# Changes to a minibinder for Prevotella MutS domain I

The target was the MutS domain I protein from Prevotella.

Target sequence: MSIKEIVEAEKSNTSKIYLYREGLFFRAYEVSAFALCSFVHPFKVIKRQLKVLNGEEVAYVGFPASSEEKYLSGRNIIESDDAHKVIGLADPIDLNAFAEWKQGVELKESAPASCSVPEVMGHCEGNGVLEKLRAFNLANSTPMQCMMFIAQLQEILKGLK

Starting binder: QKLTKKELKMNKKIMIIAIAYLAKETGDKDDGFQTLFELIDEDDDDDDDDFEEEALKLAISIIDSIQ

Computed backbone of the complex, before any changes:
Amino acid sequence: MSIKEIVEAEKSNTSKIYLYREGLFFRAYEVSAFALCSFVHPFKVIKRQLKVLNGEEVAYVGFPASSEEKYLSGRNIIESDDAHKVIGLADPIDLNAFAEWKQGVELKESAPASCSVPEVMGHCEGNGVLEKLRAFNLANSTPMQCMMFIAQLQEILKGLK
Amino acid sequence: QKLTKKELKMNKKIMIIAIAYLAKETGDKDDGFQTLFELIDEDDDDDDDDFEEEALKLAISIIDSIQ
Repeated sequence: MSIKEIVEAEKSNTSKIYLYREGLFFRAYEVSAFALCSFVHPFKVIKRQLKVLNGEEVAYVGFPASSEEKYLSGRNIIESDDAHKVIGLADPIDLNAFAEWKQGVELKESAPASCSVPEVMGHCEGNGVLEKLRAFNLANSTPMQCMMFIAQLQEILKGLK
Repeated sequence: QKLTKKELKMNKKIMIIAIAYLAKETGDKDDGFQTLFELIDEDDDDDDDDFEEEALKLAISIIDSIQ
């Protein structure tokens, strides 16, 4: 299914979680993403504007397909094949809550969610290593610069005494 | 200087393995998977994927092993 078909189907979704296999990850979109985060596991959410949808904002999440049993064990799997799964929910999804949830998600490309407040005091150094890696400008760095950056992150981990 | 396409792919592979290693050192499984997902989502290059896919499989396995 195309992303356009997926997003259109989500507009009528009130009681199911639709999962789509893309590479090594399952993805859930829009109402399905909200329900997955609400009922299964609070995955971090990505929101992007898609040109194929005339700039419409789409929220989605993903998890490794190899973790399927961890997240879906005991769930009501109505349909299942290699490309997609459908999970039935006992209760309807609160679409007003979905809309508020989606509005609160920051658009992707605003990488550093690091505090815009003064970082003068109380900044916890040891727990930001993956955040720093996520914010690193991979596209503008040589492989050597990437390796040096990773070495710096390793020093941060060791320097936490 | 502008990076070549091969250099960008090398950087992505380095980062895939780095994410797994750093997630294992921090013990943060969920943050590790999320970081991997965001990395592959940003890149729509559909080129030579064999090594990238193997690196990604390894990274996922490493992160999944976190206690």

All structures and changes in binding reported here were predicted, not measured.

## Helices 2 and 3 near target Phe25 and Pro64

The first mutant combined Leu36Pro and Glu53Leu. Binder Leu36 had grazed target Phe25, and Glu53 had grazed target Leu24. Given these changes, the model expected greatly diminished binding. No reliable pose emerged. Proline may have disrupted helix 2, though neither change was tried alone.

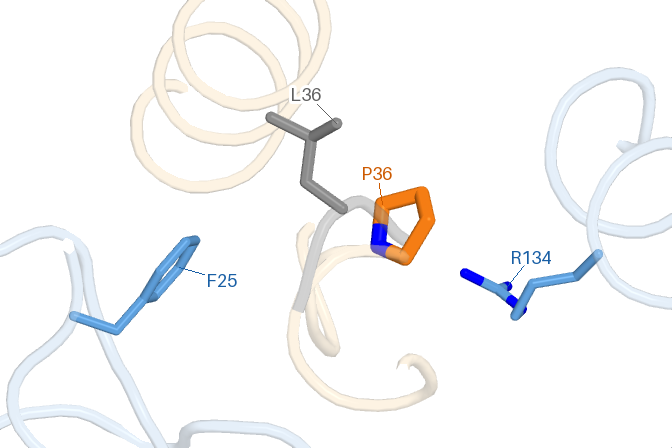
Leu36Pro overlaid on the earlier pose, with the old side chain gray, the new one orange, and target Phe25 and Arg134 blue. Dashes in these pictures mark polar contacts in a single prediction; the discussion ignores those that don't recur across predictions.

Phe33His replaced a helix 2 ring that lay against target Pro64. This mutant's affinity was estimated to be higher than that of the start, and it became the running best. Histidine kept the contact, and in a shifted pose binder Asp64 hydrogen-bonded to target Ser66. A smaller, more polar ring may have suited this partly polar patch.

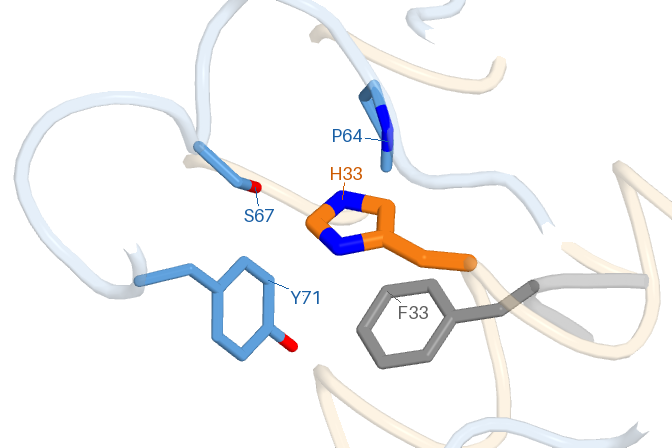
Phe33His beside target Pro64, Ser67 and Tyr71.

Asp64Leu replaced the helix 3 partner of target Ser66. The change sharply decreased predicted affinity. The binder moved, and leucine only brushed target Ser66 and Ser67, suggesting that these hydroxyls favored a hydrogen-bonding neighbor.

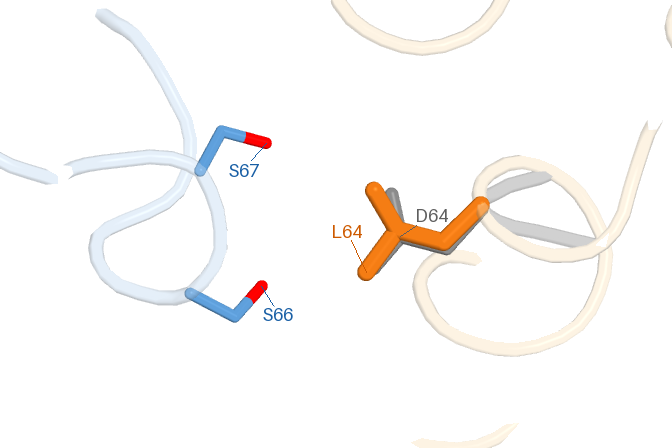
Asp64Leu near target Ser66 and Ser67, with the old binder overlaid on the new pose.

## A binder loop and helix 1

Asp50Lys reversed the charge of a loop residue with no stable target contact. The model expected essentially unaltered binding, so the change was not kept. Although the pose shifted, lysine also found no partner, probably explaining the indifference to charge.

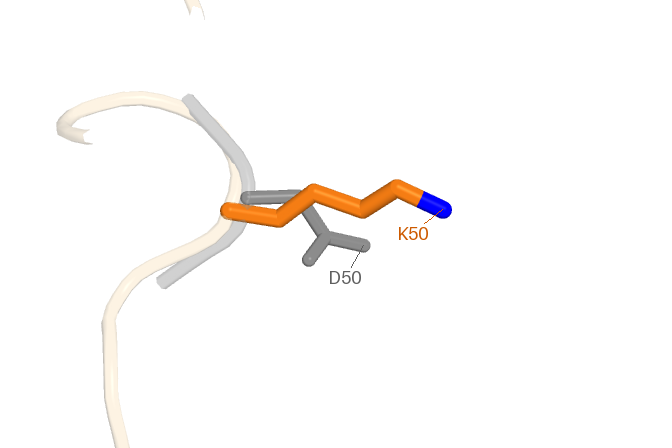
Asp50Lys, with the old binder overlaid on the new pose and no target residue nearby.

Leu22Lys altered a helix 1 residue that lacked a lasting contact in the running best. Estimated affinity stayed close to that of the running best, and leucine remained. Lysine was likewise unengaged in the shifted pose, so its charge may have stayed in solvent.

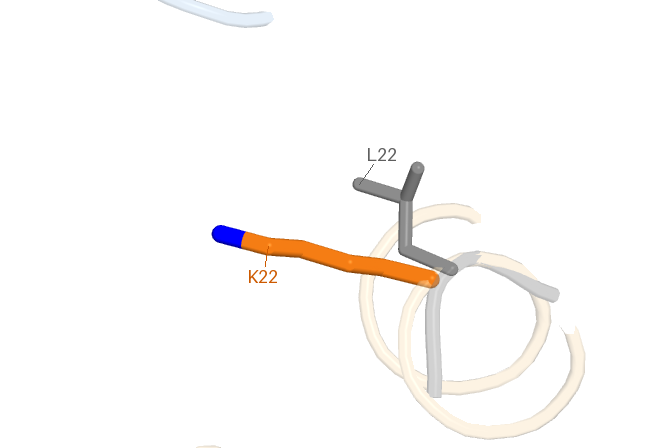
Leu22Lys, with the old binder overlaid on the new pose and no target residue in range.

Ile14Leu rearranged a helix 1 side chain that rested on target Leu133. The change did not appreciably alter predicted affinity and was dropped. The binder shifted and leucine skimmed target Ile150; similar size and hydrophobicity plausibly made the swap tolerable.

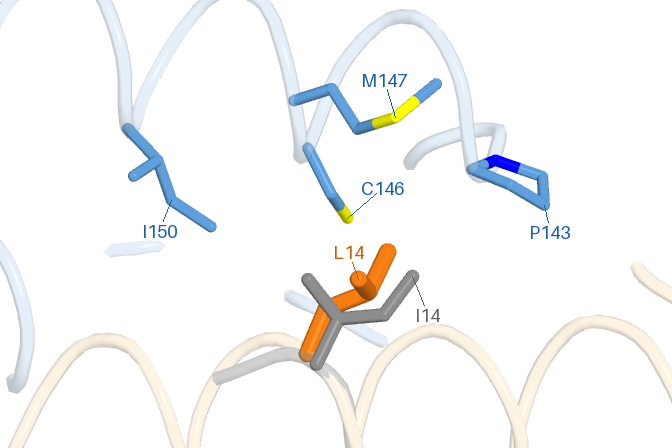
Ile14Leu near target Pro143, Cys146, Met147 and Ile150, with the old binder overlaid on the new pose.

## The target surface from Pro64 to Tyr71

Asp64Glu lengthened the acid that hydrogen-bonded to target Ser66. Given this change, the model expected diminished binding. Glutamate bonded to target Ser67 instead, and the pose moved. Together with the larger loss for leucine, this suggested that both polarity and reach mattered.

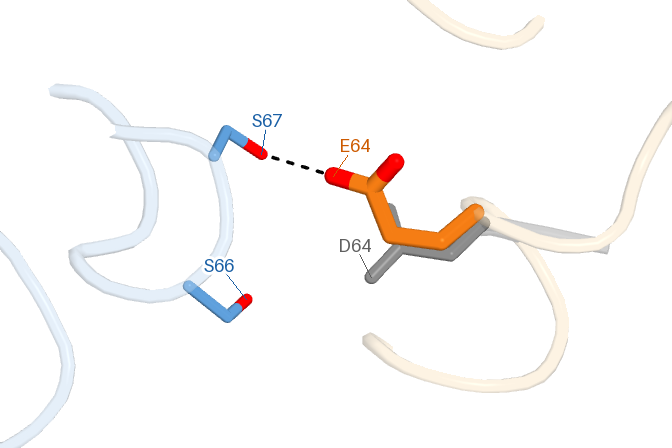
Asp64Glu near target Ser66 and Ser67, with the old binder overlaid on the new pose.

Gln1Met and His33Arg came together. Binder Gln1 had no persistent partner, while His33 lay against target Pro64. Affinity was estimated to be lower than that of the running best. Arginine kept that contact and hydrogen-bonded to target Tyr71, but approached target Lys70. Repulsion between the positive charges was a plausible cause, though the changes were not separated.

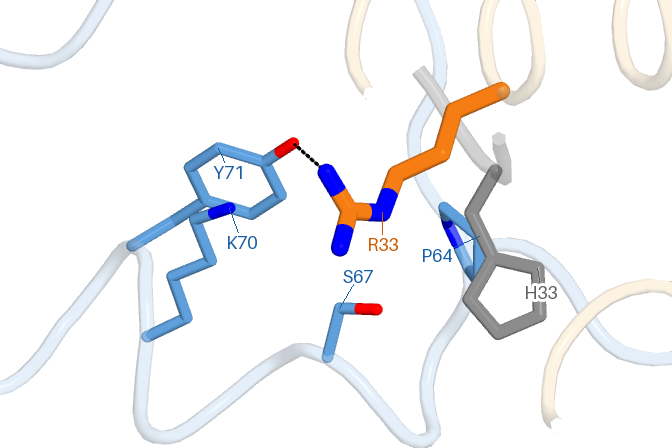
His33Arg among target Pro64, Ser67, Lys70 and Tyr71.

Asp30Leu replaced a helix 2 acid that hydrogen-bonded to target His41 and Tyr71. The change greatly decreased predicted affinity. The binder could not be placed with confidence, perhaps because leucine could not supply those polar contacts.

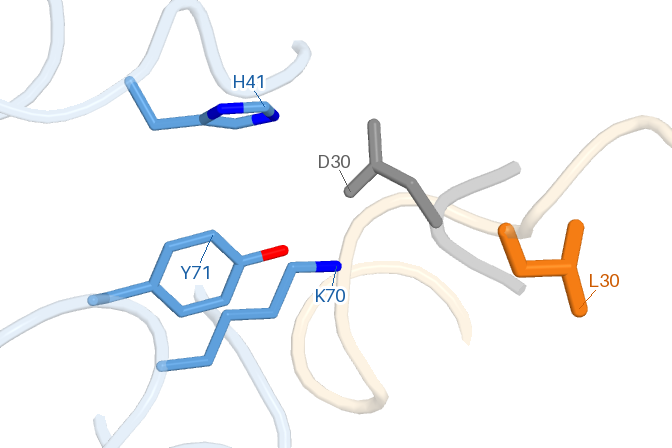
Asp30Leu overlaid on the earlier pose near target His41, Lys70 and Tyr71.

## Helix 2 and the target's basic residues

Thr35Leu was paired with Asp43Tyr. Binder Thr35 had no regular contact, and Asp43 just reached target Arg48. Given the pair, the model expected improved binding, and both joined Phe33His in the running best. In a shifted pose, leucine settled against target Leu130 and Arg134, while tyrosine hydrogen-bonded to target Asn137 and leaned on target Leu138. Added nonpolar contact may have helped, but neither change could be credited alone.

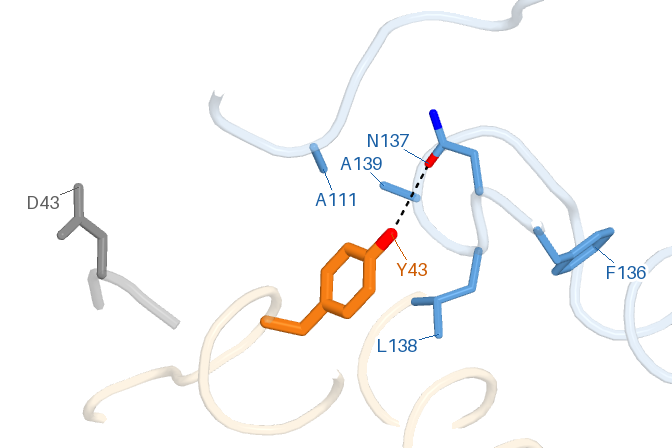
Asp43Tyr near target Phe136, Asn137 and Leu138, with the old binder overlaid on the new pose.

The next mutant carried Gln34Met and Glu42Asp. Binder Gln34 had rested on target Lys44, and Glu42 had formed salt bridges with target Arg48 and Lys108. Its affinity was estimated to be close to that of the running best, which stood. Methionine touched target Phe43 as well as Lys44, and aspartate kept the bridges, so each apparently filled the old role.

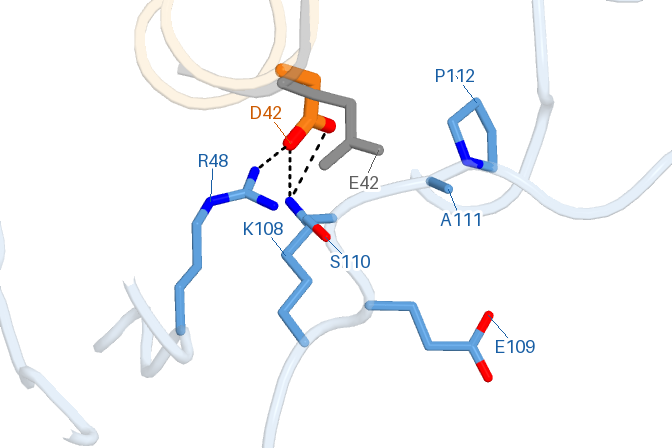
Glu42Asp beside target Arg48, Lys108 and Glu109.

Asp41Ala trimmed an acid that bridged to target Arg27 and Arg48, lay against target Ile46 and Tyr60, and hydrogen-bonded to that tyrosine. The change increased predicted affinity and was carried forward. Alanine retained only the packing against target Tyr60, but binder Asp44 now paired with target Arg27, and binder Glu38 with target Lys44. Other acids may have satisfied the basic surface while alanine avoided the cost of stripping water from a carboxylate.

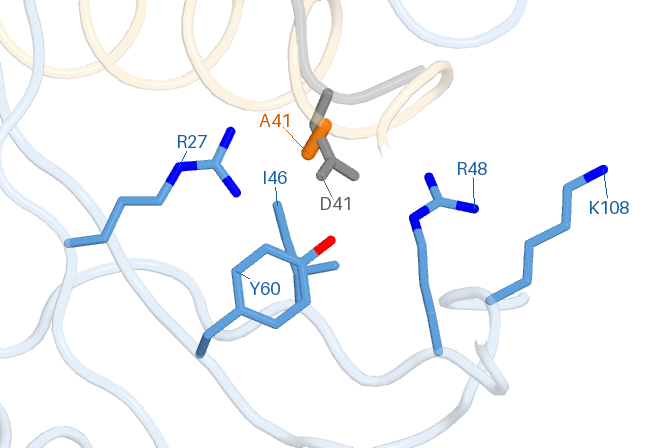
Asp41Ala among target Arg27, Ile46, Arg48, Tyr60 and Lys108.

## Around the target's Phe136 to Thr142 loop

Met15Ala was combined with Leu39Phe. On helix 1, Met15 had nestled among target Leu133, Phe136 and Leu138; on helix 2, Leu39 had grazed target Leu138. Given these changes, the model expected diminished binding. The pose shifted, alanine scarcely reached target Leu138, and phenylalanine found no stable partner. Lost hydrophobic packing at position 15 was a likely cause, though not an isolated one.

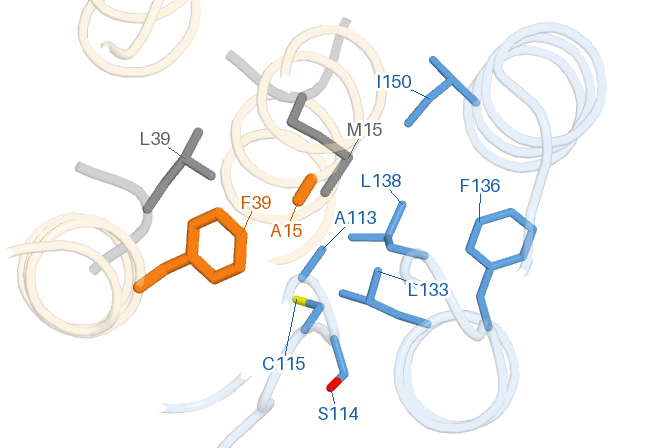
Met15Ala and Leu39Phe with target Leu133, Phe136, Leu138 and Ile150.

Gln1Gly removed an N-terminal side chain that lightly touched target Asn140, Ser141, Thr142 and Gln145. Estimated affinity was close to that of the running best, and glutamine stayed. Glycine made no lasting contact, suggesting that those light touches had contributed little.

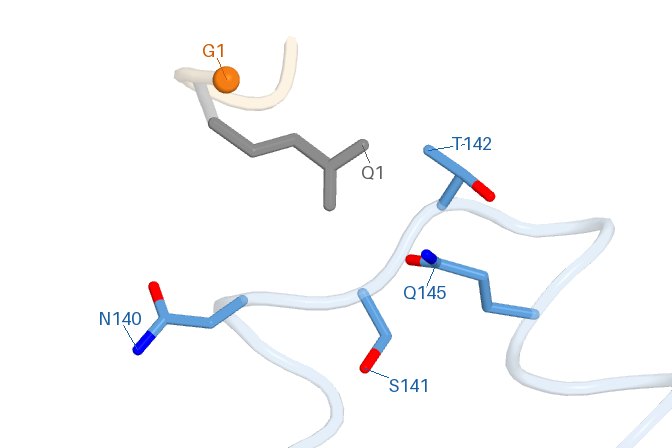
Gln1Gly near target Asn140, Ser141, Thr142 and Gln145.

Gln1Met changed the same residue, now alongside Glu53Asp on helix 3, where glutamate had brushed target Leu24. The pair decreased predicted affinity. Methionine lay on target Thr142, aspartate had no steady partner, and the bridges from binder Glu38 and Asp44 to target Lys44 and Arg27 disappeared. Contacts at the changed positions did not explain the loss.

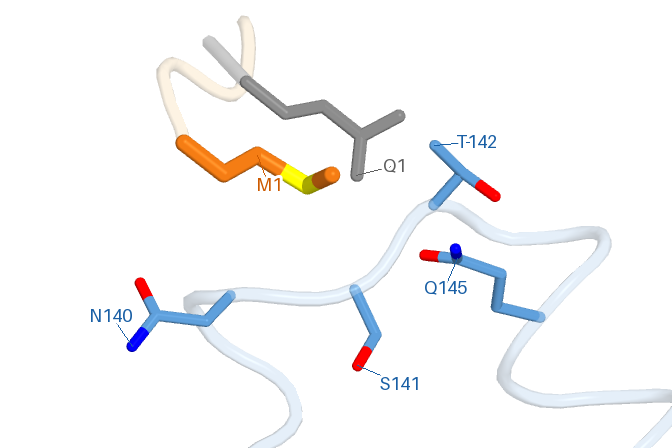
Gln1Met near target Asn140, Ser141, Thr142 and Gln145.

## Polar and aromatic contacts of helices 1 and 2

Glu38Trp replaced a helix 2 acid that lay along target Lys44 and Arg134 and formed salt bridges with both. Given this change, the model expected greatly diminished binding. Tryptophan pressed against target Lys108 and Arg134, but a bulky neutral ring apparently could not substitute for charge pairing.

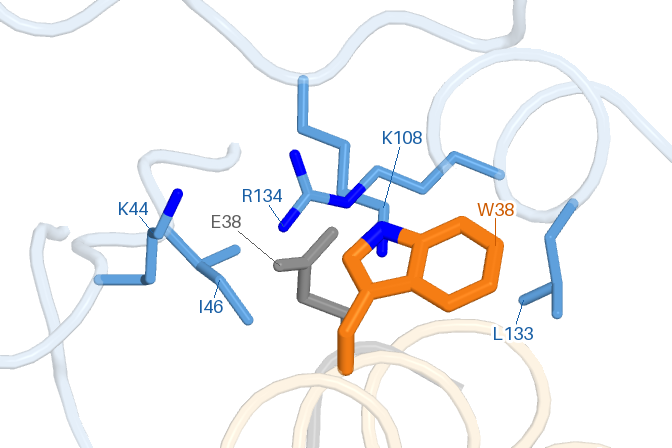
Glu38Trp among target Lys44, Ile46, Lys108, Leu133 and Arg134.

Asp30Glu extended an acid that by now formed a salt bridge with target Lys70. Affinity was estimated to be near that of the running best, and aspartate was retained. Glutamate touched and hydrogen-bonded to target His41. Set against the earlier leucine mutant, this suggested that acidic or polar character mattered more here than length.

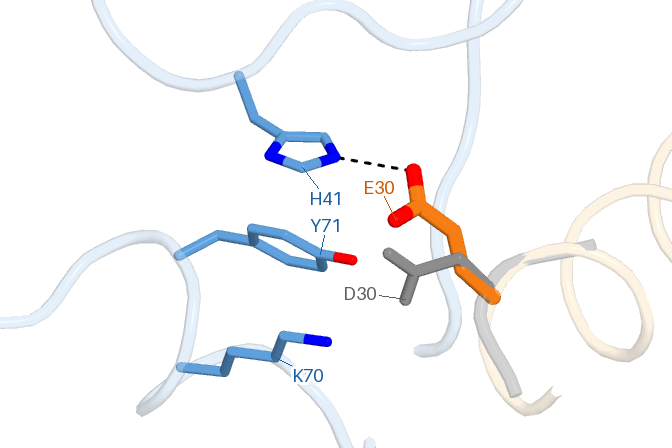
Asp30Glu beside target His41, Lys70 and Tyr71.

Asn11Lys came with Phe37Gln. On helix 1, Asn11 had hydrogen-bonded to the backbone of target Leu138 and Ser141 and contacted target Pro143 and Cys146. On helix 2, Phe37 had sat among target Phe25, Arg27, Ile46, Tyr60, Val61 and Gly62. The changes sharply decreased predicted affinity. In the altered pose, lysine merely grazed target Gln154 and Leu157, while glutamine touched target Phe25 and Gly62, bonding to the latter's backbone. Loss of either the loop hydrogen bonds or the aromatic packing could have been responsible.

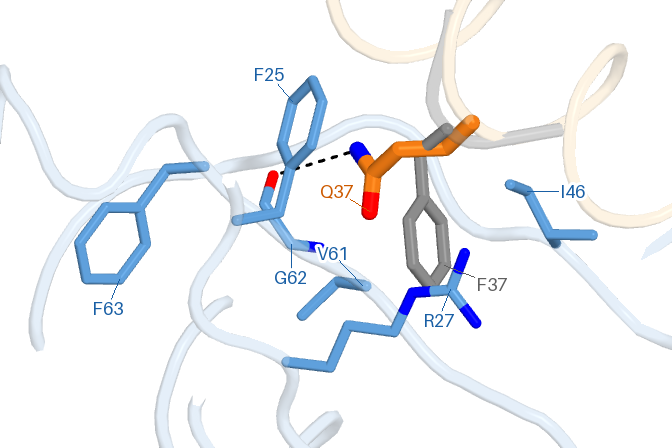
Phe37Gln near target Phe25, Arg27, Ile46 and Gly62, with the old binder overlaid on the new pose.

## The whole interface

The best design carried Phe33His, Thr35Leu, Asp41Ala and Asp43Tyr. It was predicted to bind far better than the start, with a confidently modelled interface.

Final binder: QKLTKKELKMNKKIMIIAIAYLAKETGDKDDGHQLLFELIAEYDDDDDDDFEEEALKLAISIIDSIQ

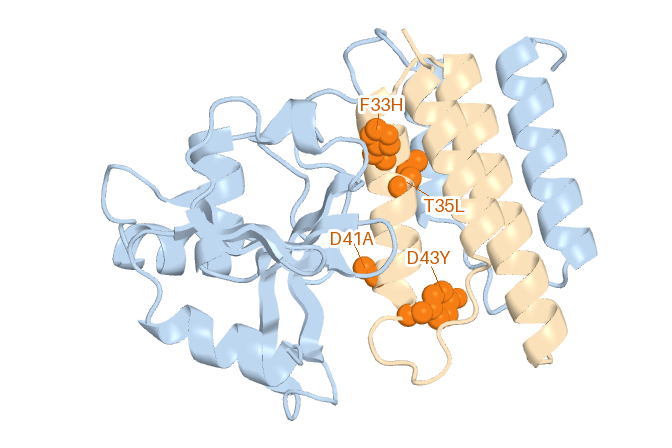
The final complex, with the target pale blue, the binder pale orange and side chains that differ from the start as orange spheres.

The predictions favored a binder spanning the target's helical and strand surfaces. Helix 1 offered hydrophobic Met15 to target Leu133, Phe136 and Leu138, and Asn11 to the target's loop backbone. Helix 2 laid aromatic Phe37 across the strands. Each of these was changed only within a pair, so its individual importance remained an inference.

Single changes favored an acid at binder position 38 between target Lys44 and Arg134, either acid at 30, and the shorter aspartate at 64 beside target Ser66. They also favored histidine over phenylalanine at 33, and alanine over aspartate at 41 despite the salt bridges given up. Binder Leu35 and Tyr43 were favored jointly, although only leucine kept a steady contact in the final complex.

The predictions argued against leucine at binder position 30 or 64 and tryptophan at 38. Less certainly, they disfavored proline within helix 2 and a positive side chain at position 33, beside target Lys70.